Nanobody mutations at a strand of a Vagococcus RNA-binding protein

The site on this target, an RNA-binding protein from Vagococcus or possibly one domain of it, posed a mixed chemical problem. It offered strand backbone to hydrogen-bond with, hydrophobic side chains to cover and acidic groups to accommodate, all within reach of one nanobody's loops. All structures and binding outcomes described here came from computation, not from measurement.

Target sequence: MAEELLALVLSGQKTGTSSAYQAYEDGDEPLPQVTDLSIILNGQGQPVCLIQTTSVEISPFNQVSEIQAFKEGEGDRTLAYWQTVHQEFWEREFQGSTLTFKPEMLIVYEEFKVIFQ

Starting nanobody sequence: DVQLVESGGGSVQAGGSLRLSCAASGKITSDDLFGWFRQAPGKEREGVAAGVASLGVTYYADSVKGRFTVSLDNAENTVYLQMNSLKPEDTALYYCAAYEVRASGGRLVFRNDYWGQGTQVTVSS

This is the structural model for those sequences.
Amino acid sequence: MAEELLALVLSGQKTGTSSAYQAYEDGDEPLPQVTDLSIILNGQGQPVCLIQTTSVEISPFNQVSEIQAFKEGEGDRTLAYWQTVHQEFWEREFQGSTLTFKPEMLIVYEEFKVIFQ
Amino acid sequence: DVQLVESGGGSVQAGGSLRLSCAASGKITSDDLFGWFRQAPGKEREGVAAGVASLGVTYYADSVKGRFTVSLDNAENTVYLQMNSLKPEDTALYYCAAYEVRASGGRLVFRNDYWGQGTQVTVSS
Repeated sequence: MAEELLALVLSGQKTGTSSAYQAYEDGDEPLPQVTDLSIILNGQGQPVCLIQTTSVEISPFNQVSEIQAFKEGEGDRTLAYWQTVHQEFWEREFQGSTLTFKPEMLIVYEEFKVIFQ
Repeated sequence: DVQLVESGGGSVQAGGSLRLSCAASGKITSDDLFGWFRQAPGKEREGVAAGVASLGVTYYADSVKGRFTVSLDNAENTVYLQMNSLKPEDTALYYCAAYEVRASGGRLVFRNDYWGQGTQVTVSS
């Protein structure tokens, strides 16, 4: 899956990504900020490209738009697909923790552009 | 705080070479990102070259690959940009930049950017 998502980024199909807001509350990681640079690694841990964050929006999972799902570029790029795979992902990630998946949980949505590849 | 000062700009004929230098007053660690950006009149600032020493990586814009080389001299705390085979479209104000590394789960994030004042490069045909 990491290699598939990377290919979507490099092709320009994937220009957005989402994470759970609660993970930032429980960890020491700061929220993403516009202008941040990030190195993207492949499945072998090798640097592949450099991206820059261009937009950050926080909203409930159940208010993610069709446009956001499309920009994340996964599967058929529909909201239904996005909701299914992300709910399954967070349900697995939260197992054994104090966190639970809820449709109203906050999502950190980040848009980006490739600066170097 | 890190202060960056560029030098080495100037005018050169197409096909010529220039070497830009960026002296840093604070430490640019081997984990930080260093790079060069440029802005031509009427255009948006664009990335030219970047690198991270501890990872052994460098990145280049497609328009400069094979002609430009970015490097960091750790001993002198200086970032360089060697520019060969210069073209008129390379004419721009060139900025040195450094970003502090932040660890972030599945990726390395670079934040708290520092910028120089810029050095002009003019390439005549």

Residues were numbered sequentially along each chain, not by an antibody scheme, and all mutations were in the binder. In the starting model, CDR3 ran along a target strand, with binder L108 and F110 making backbone hydrogen bonds to target I39 and L37. Binder R107 and R111 formed salt bridges with target E110 and D36, respectively. CDR1 and CDR2 lay against a largely hydrophobic patch that included target P47, C49, L50 and F116. Each mutant was built on the running best and compared with it.

L55M+G106N changed a CDR2 leucine that grazed target I39 and a CDR3 glycine with no steady contact. Predicted affinity rose, and the mutant became the running best. M55 packed against target I39 and P47, N106 brushed target L41, and binder R107 gained contact with target I40. The longer, flexible methionine may have reached the hydrophobic patch better, although neither mutation was tested alone.

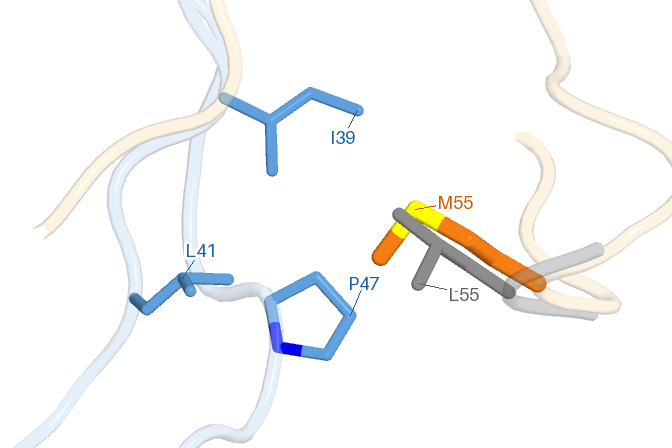
L55M near target I39, L41 and P47, with the old side chain gray, the new one orange and target residues blue. Here and below, any dashes link polar atoms that lie close in one sampled model; some don't hold up in repeat predictions, and the text doesn't count them.

Y99S+G105R replaced two CDR3 residues, a tyrosine resting on target L37 and a glycine whose backbone hydrogen-bonded to target E29. The pair was predicted to be tolerated, ranking about level, and was not retained. Neither new residue held a steady contact, which suggested that both original interactions were dispensable, unless opposing effects had canceled.

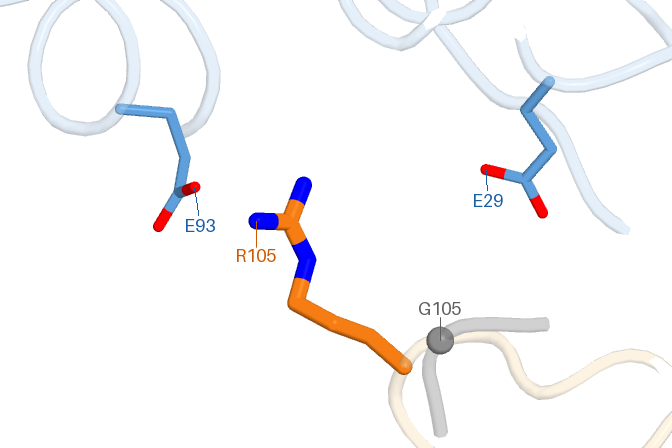
G105R with target E29 and E93.

N106M+R107S removed the asparagine beside target L41 and the arginine that lay against target S38 and I40 while pairing with target E110. This mutant ranked far lower, and no reliable binding pose emerged. Serine could supply neither the reach nor the charge of arginine, a plausible cause, though M106 may have contributed.

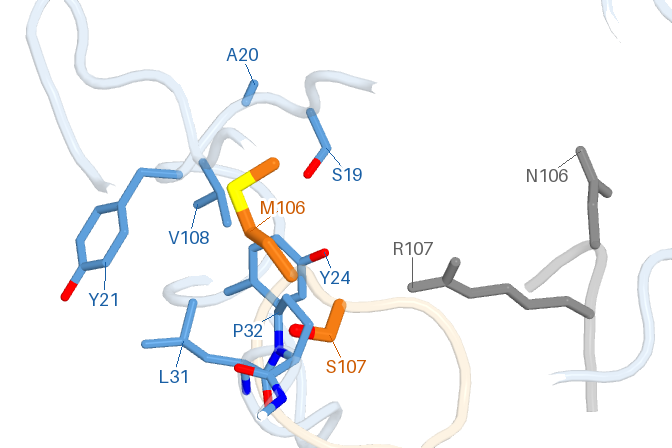
R107S and N106M laid onto the earlier design's pose, with nearby target residues including Y21, Y24, L31 and P32.

N106M+R111N combined the same change beside target L41 with replacement of the other bridging arginine. R111 had touched target P30 and Q33, hydrogen-bonded to the backbone of target L31 and paired with target D36. The mutant came out behind in the prediction. N111 merely packed on target D36, M106 grazed target M1 and L41, and binder A50, Y59 and G105 lost contacts. The short, neutral asparagine probably could not sustain the polar network. Since M106 still allowed a pose here, R107S looked the likelier cause of the preceding result.

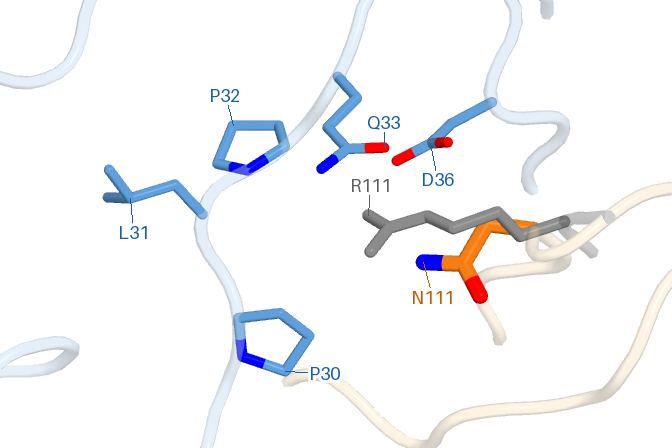
R111N with target P30, L31, P32, Q33 and D36.

F110L altered the CDR3 residue that both hydrogen-bonded to the backbone of target L37 and covered target L37 and I39. It was predicted to be harmful. Leucine kept those interactions, and nearby CDR3 residues gained some, but binder L33 lost target L37 and L50, and binder A50 lost target F116. The aromatic ring may therefore have helped seat the other loops against the target.

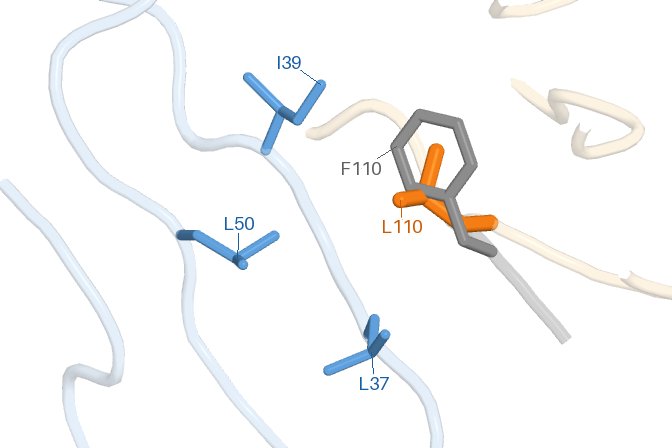
F110L with target L37, I39 and L50.

Y59E exchanged a CDR2 tyrosine that lay across target I39, C49 and F116. Predicted affinity fell sharply. E59 only skimmed target P47 and Q117, while binder L33 lost its packing and binder G105 its hydrogen bond. A new hydrogen bond from binder R107 to target S38 did not compensate. The patch probably needed the broad surface of the ring, which glutamate could not provide.

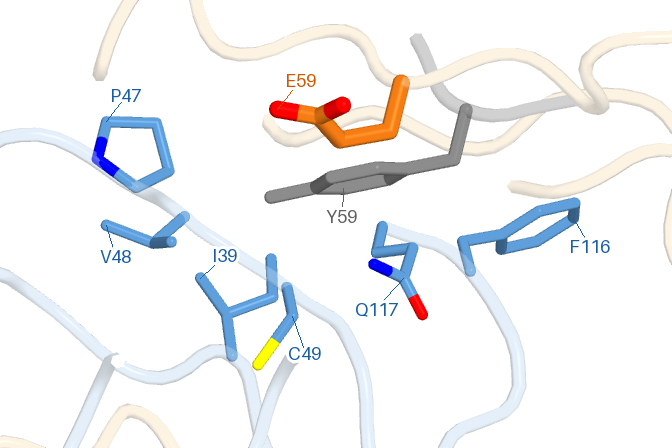
Y59E with target I39, P47, C49, F116 and Q117.

L33I+F110L changed the CDR1 leucine on target L37 and L50 together with the phenylalanine on target L37 and I39. The combination was predicted to be highly damaging. I33 touched target I39 instead, and L110 kept its backbone bond but traded target I39 for S38. Binder A50 and V57 also lost their packing. The drop exceeded that of F110L alone, suggesting that the branching of isoleucine fitted poorly at position 33, at least beside L110.

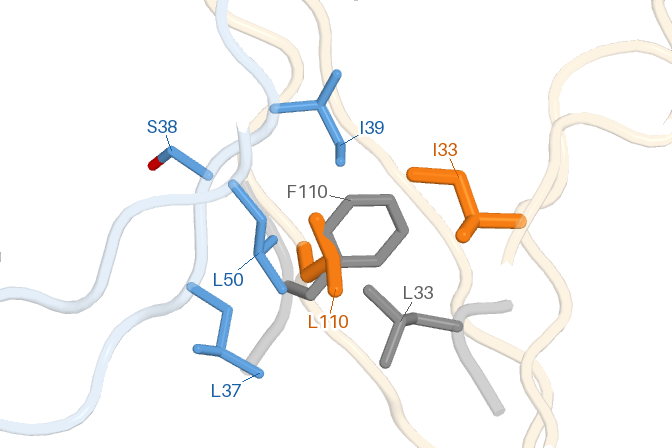
F110L and L33I with target L37, S38, I39 and L50.

S104E+F110S replaced a CDR3 serine in slight contact with target E29 and, again, the phenylalanine covering target L37 and I39. The mutant fell far behind in the prediction and could not be placed on the target with confidence. Serine likely left the hydrophobic side chains uncovered, and glutamate may have been repelled by target E29, but the two effects could not be separated.

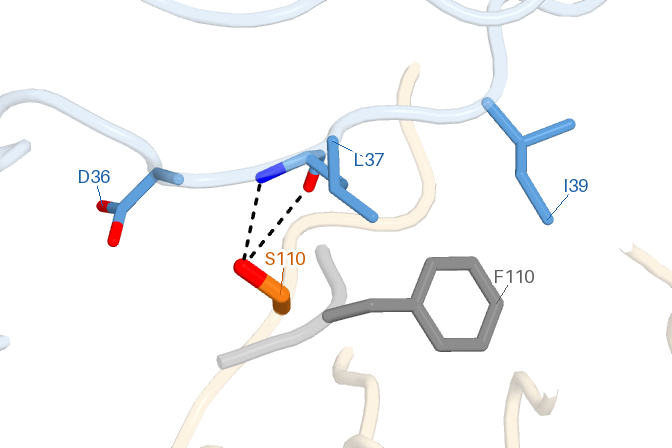
F110S with target D36, L37 and I39.

L108G removed the side chain of the CDR3 residue whose backbone paired with target I39. It ranked much lower, with no dependable pose. Glycine can form the same backbone bonds, but its flexibility probably made the extended shape needed for strand pairing harder to hold.

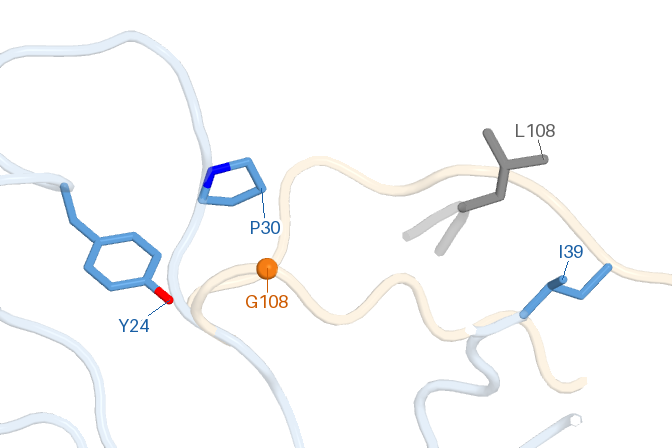
L108G laid onto the earlier design's pose, with target Y24, P30 and I39.

S104D changed only the serine at the edge of target E29. Predicted affinity fell. The aspartate sat close to that glutamate, and the hydrogen bond from binder G105 to it disappeared. Repulsion between like charges was the likely reason.

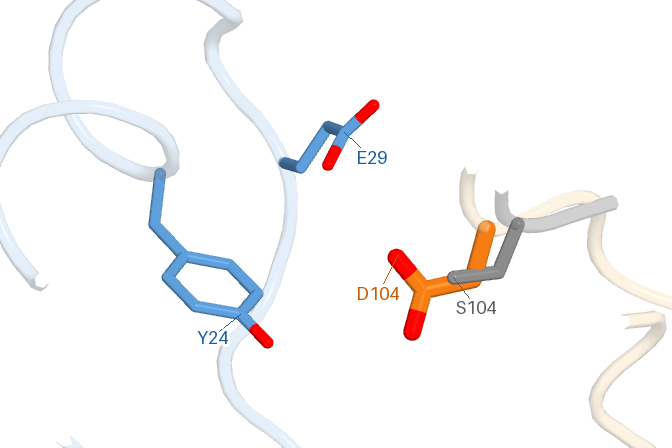
S104D with target Y24 and E29.

R107Y substituted the arginine that packed on target S38 and I40 and bridged to target E110. The mutation was predicted to be very harmful. Tyrosine preserved the packing but not the salt bridge, and binder G105 again lost its hydrogen bond. Taken with the mutant containing R107S, this suggested that the position needed positive charge and that bulk alone was insufficient.

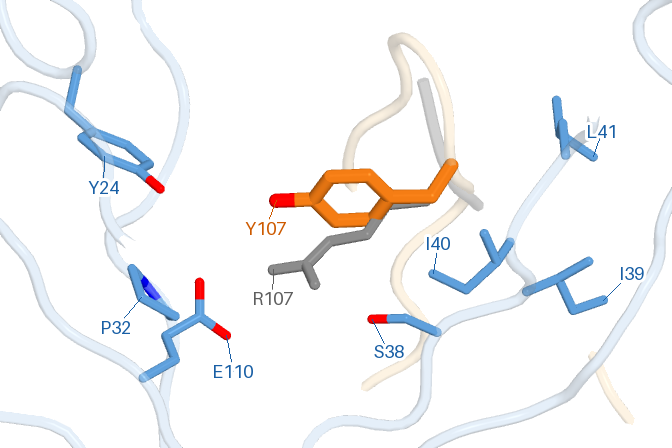
R107Y with target S38, I40 and E110 among the surrounding residues.

Y59D returned to the tyrosine spanning target I39, C49 and F116. It ranked lower. Of these partners D59 kept only F116, and binder L33 lost target L50. Reduced hydrophobic coverage again seemed responsible, though the contacts did not clearly explain why aspartate cost less than glutamate.

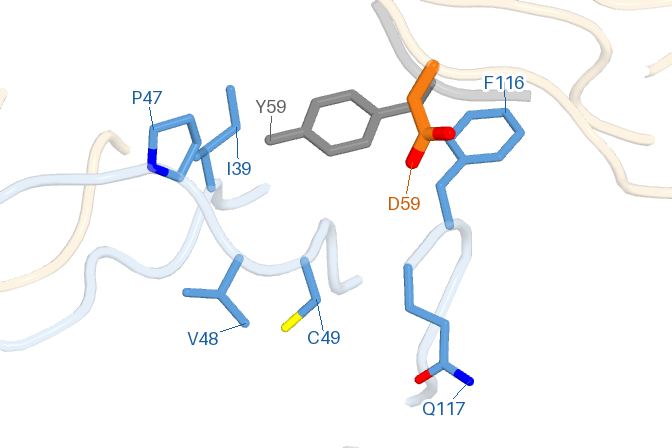
Y59D with target I39, P47, C49 and F116.

V52N+M55L changed a CDR2 valine that just reached target I39 and reverted the methionine on target I39 and P47. The pair was predicted to be harmless but brought no gain, so the running best stood. N52 remained marginal, L55 packed on target I39 without P47, and the hydrogen bond from binder G105 was lost. Methionine thus appeared nonessential, at least alongside N52.

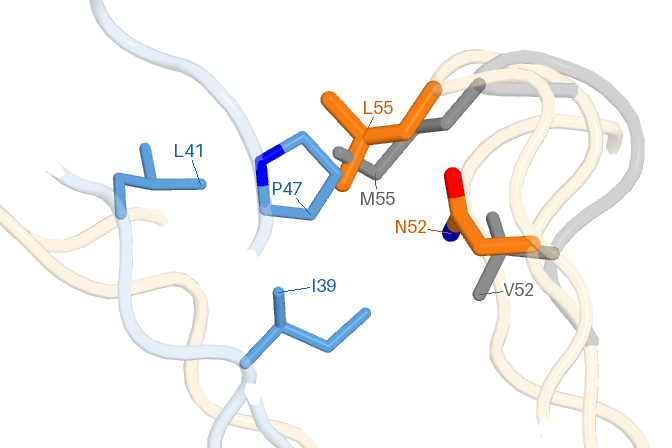
M55L and V52N with target I39, L41 and P47.

L108V shortened the residue paired through its backbone with target I39. It was predicted to be strongly advantageous and became the running best. V108 kept the backbone pairing and added no contact, while binder G105 lost its bond to target E29, so the contacts did not explain the gain. Valine branches at its beta carbon and favors strand conformations, so it may have steadied the segment that glycine had loosened.

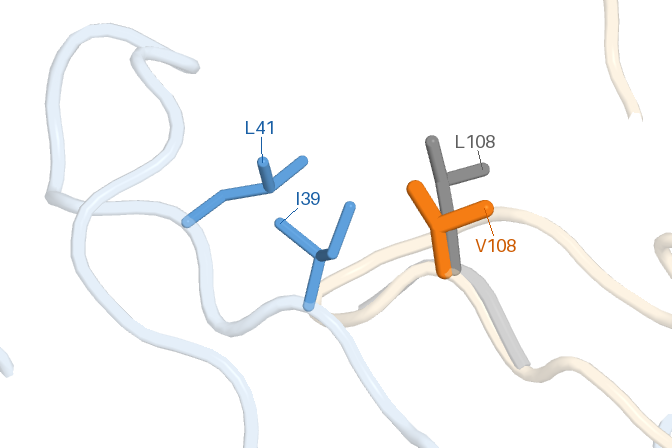
L108V with target I39 and L41.

A50K+R102H replaced a CDR2 alanine against target F116 and a CDR3 arginine against target P30. Predicted affinity dropped steeply, and the pose shifted. H102 still touched target P30, but K50 had no steady partner. Binder V57 moved from target P47 to F116, and binder Y59 lost target I39 and C49, despite new contacts from binder M55 and S104. A long, charged lysine probably did not fit where alanine had, although R102H could not be excluded as a cause.

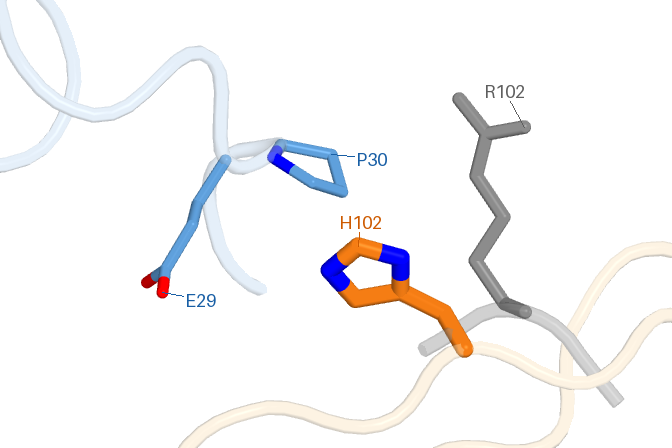
R102H with target E29 and P30.

Y59I put an aliphatic side chain in place of the tyrosine on target I39, C49 and F116. The mutant came out far behind in the prediction. I59 reached only target F116, while binder L33 lost target L37 and binder M55 lost target P47. Because this uncharged replacement also fared poorly, the size and flat shape of tyrosine seemed to matter beyond hydrophobicity alone.

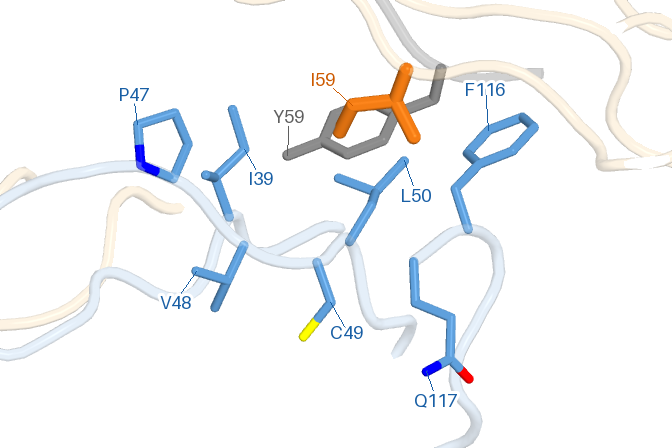
Y59I with target I39, P47, C49, L50 and F116.

S104R changed the CDR3 serine, which had no steady target contact in the running best. It was predicted to be helpful and was retained. R104 made no steady contact either, and binder Y59 lost target I39, so direct interactions did not account for the gain. Longer-range attraction to the acidic target was a possible reason, consistent with the opposite effect of aspartate.

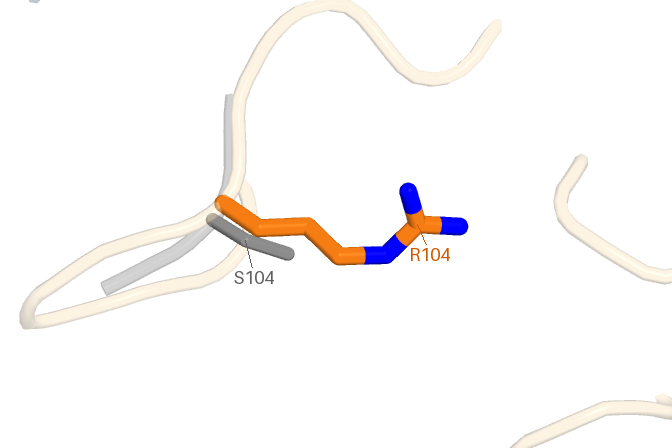
S104R, with no target residue close enough to be drawn.

The best design overall carried L55M+S104R+G106N+L108V. It ranked far higher than the starting nanobody, and its interface was predicted with confidence.

Final nanobody sequence: DVQLVESGGGSVQAGGSLRLSCAASGKITSDDLFGWFRQAPGKEREGVAAGVASMGVTYYADSVKGRFTVSLDNAENTVYLQMNSLKPEDTALYYCAAYEVRARGNRVVFRNDYWGQGTQVTVSS

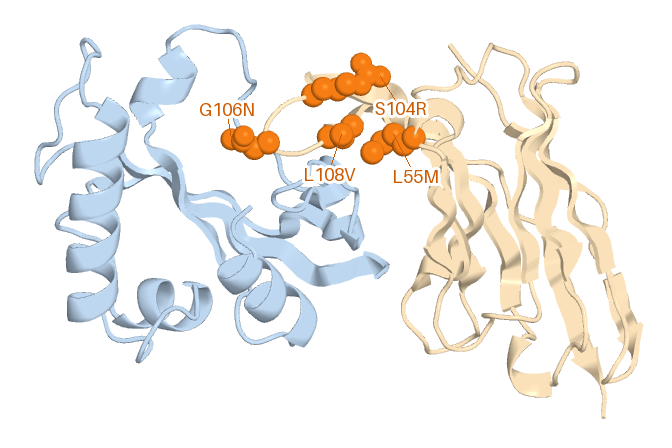
The whole final complex, with the target pale blue, the binder pale orange and side chains that differ from the start shown as orange spheres.

Overall, the predictions favored a CDR3 paired with the target strand at L37 and I39, with strand-forming valine at binder position 108 and aromatic phenylalanine at 110. They favored arginines at binder positions 107 and 111, facing target E110 and D36, and positive charge at 104. On the hydrophobic patch they favored tyrosine at binder position 59 over target C49 and F116 and, on evidence from paired mutations, leucine at 33 and a small residue at 50. Binder positions 52, 55, 99 and 105 appeared more permissive. The changes to avoid, by these predictions, were glycine at 108, an acid near target E29, loss of either salt-bridging arginine, and smaller replacements for the aromatic rings at 59 and 110.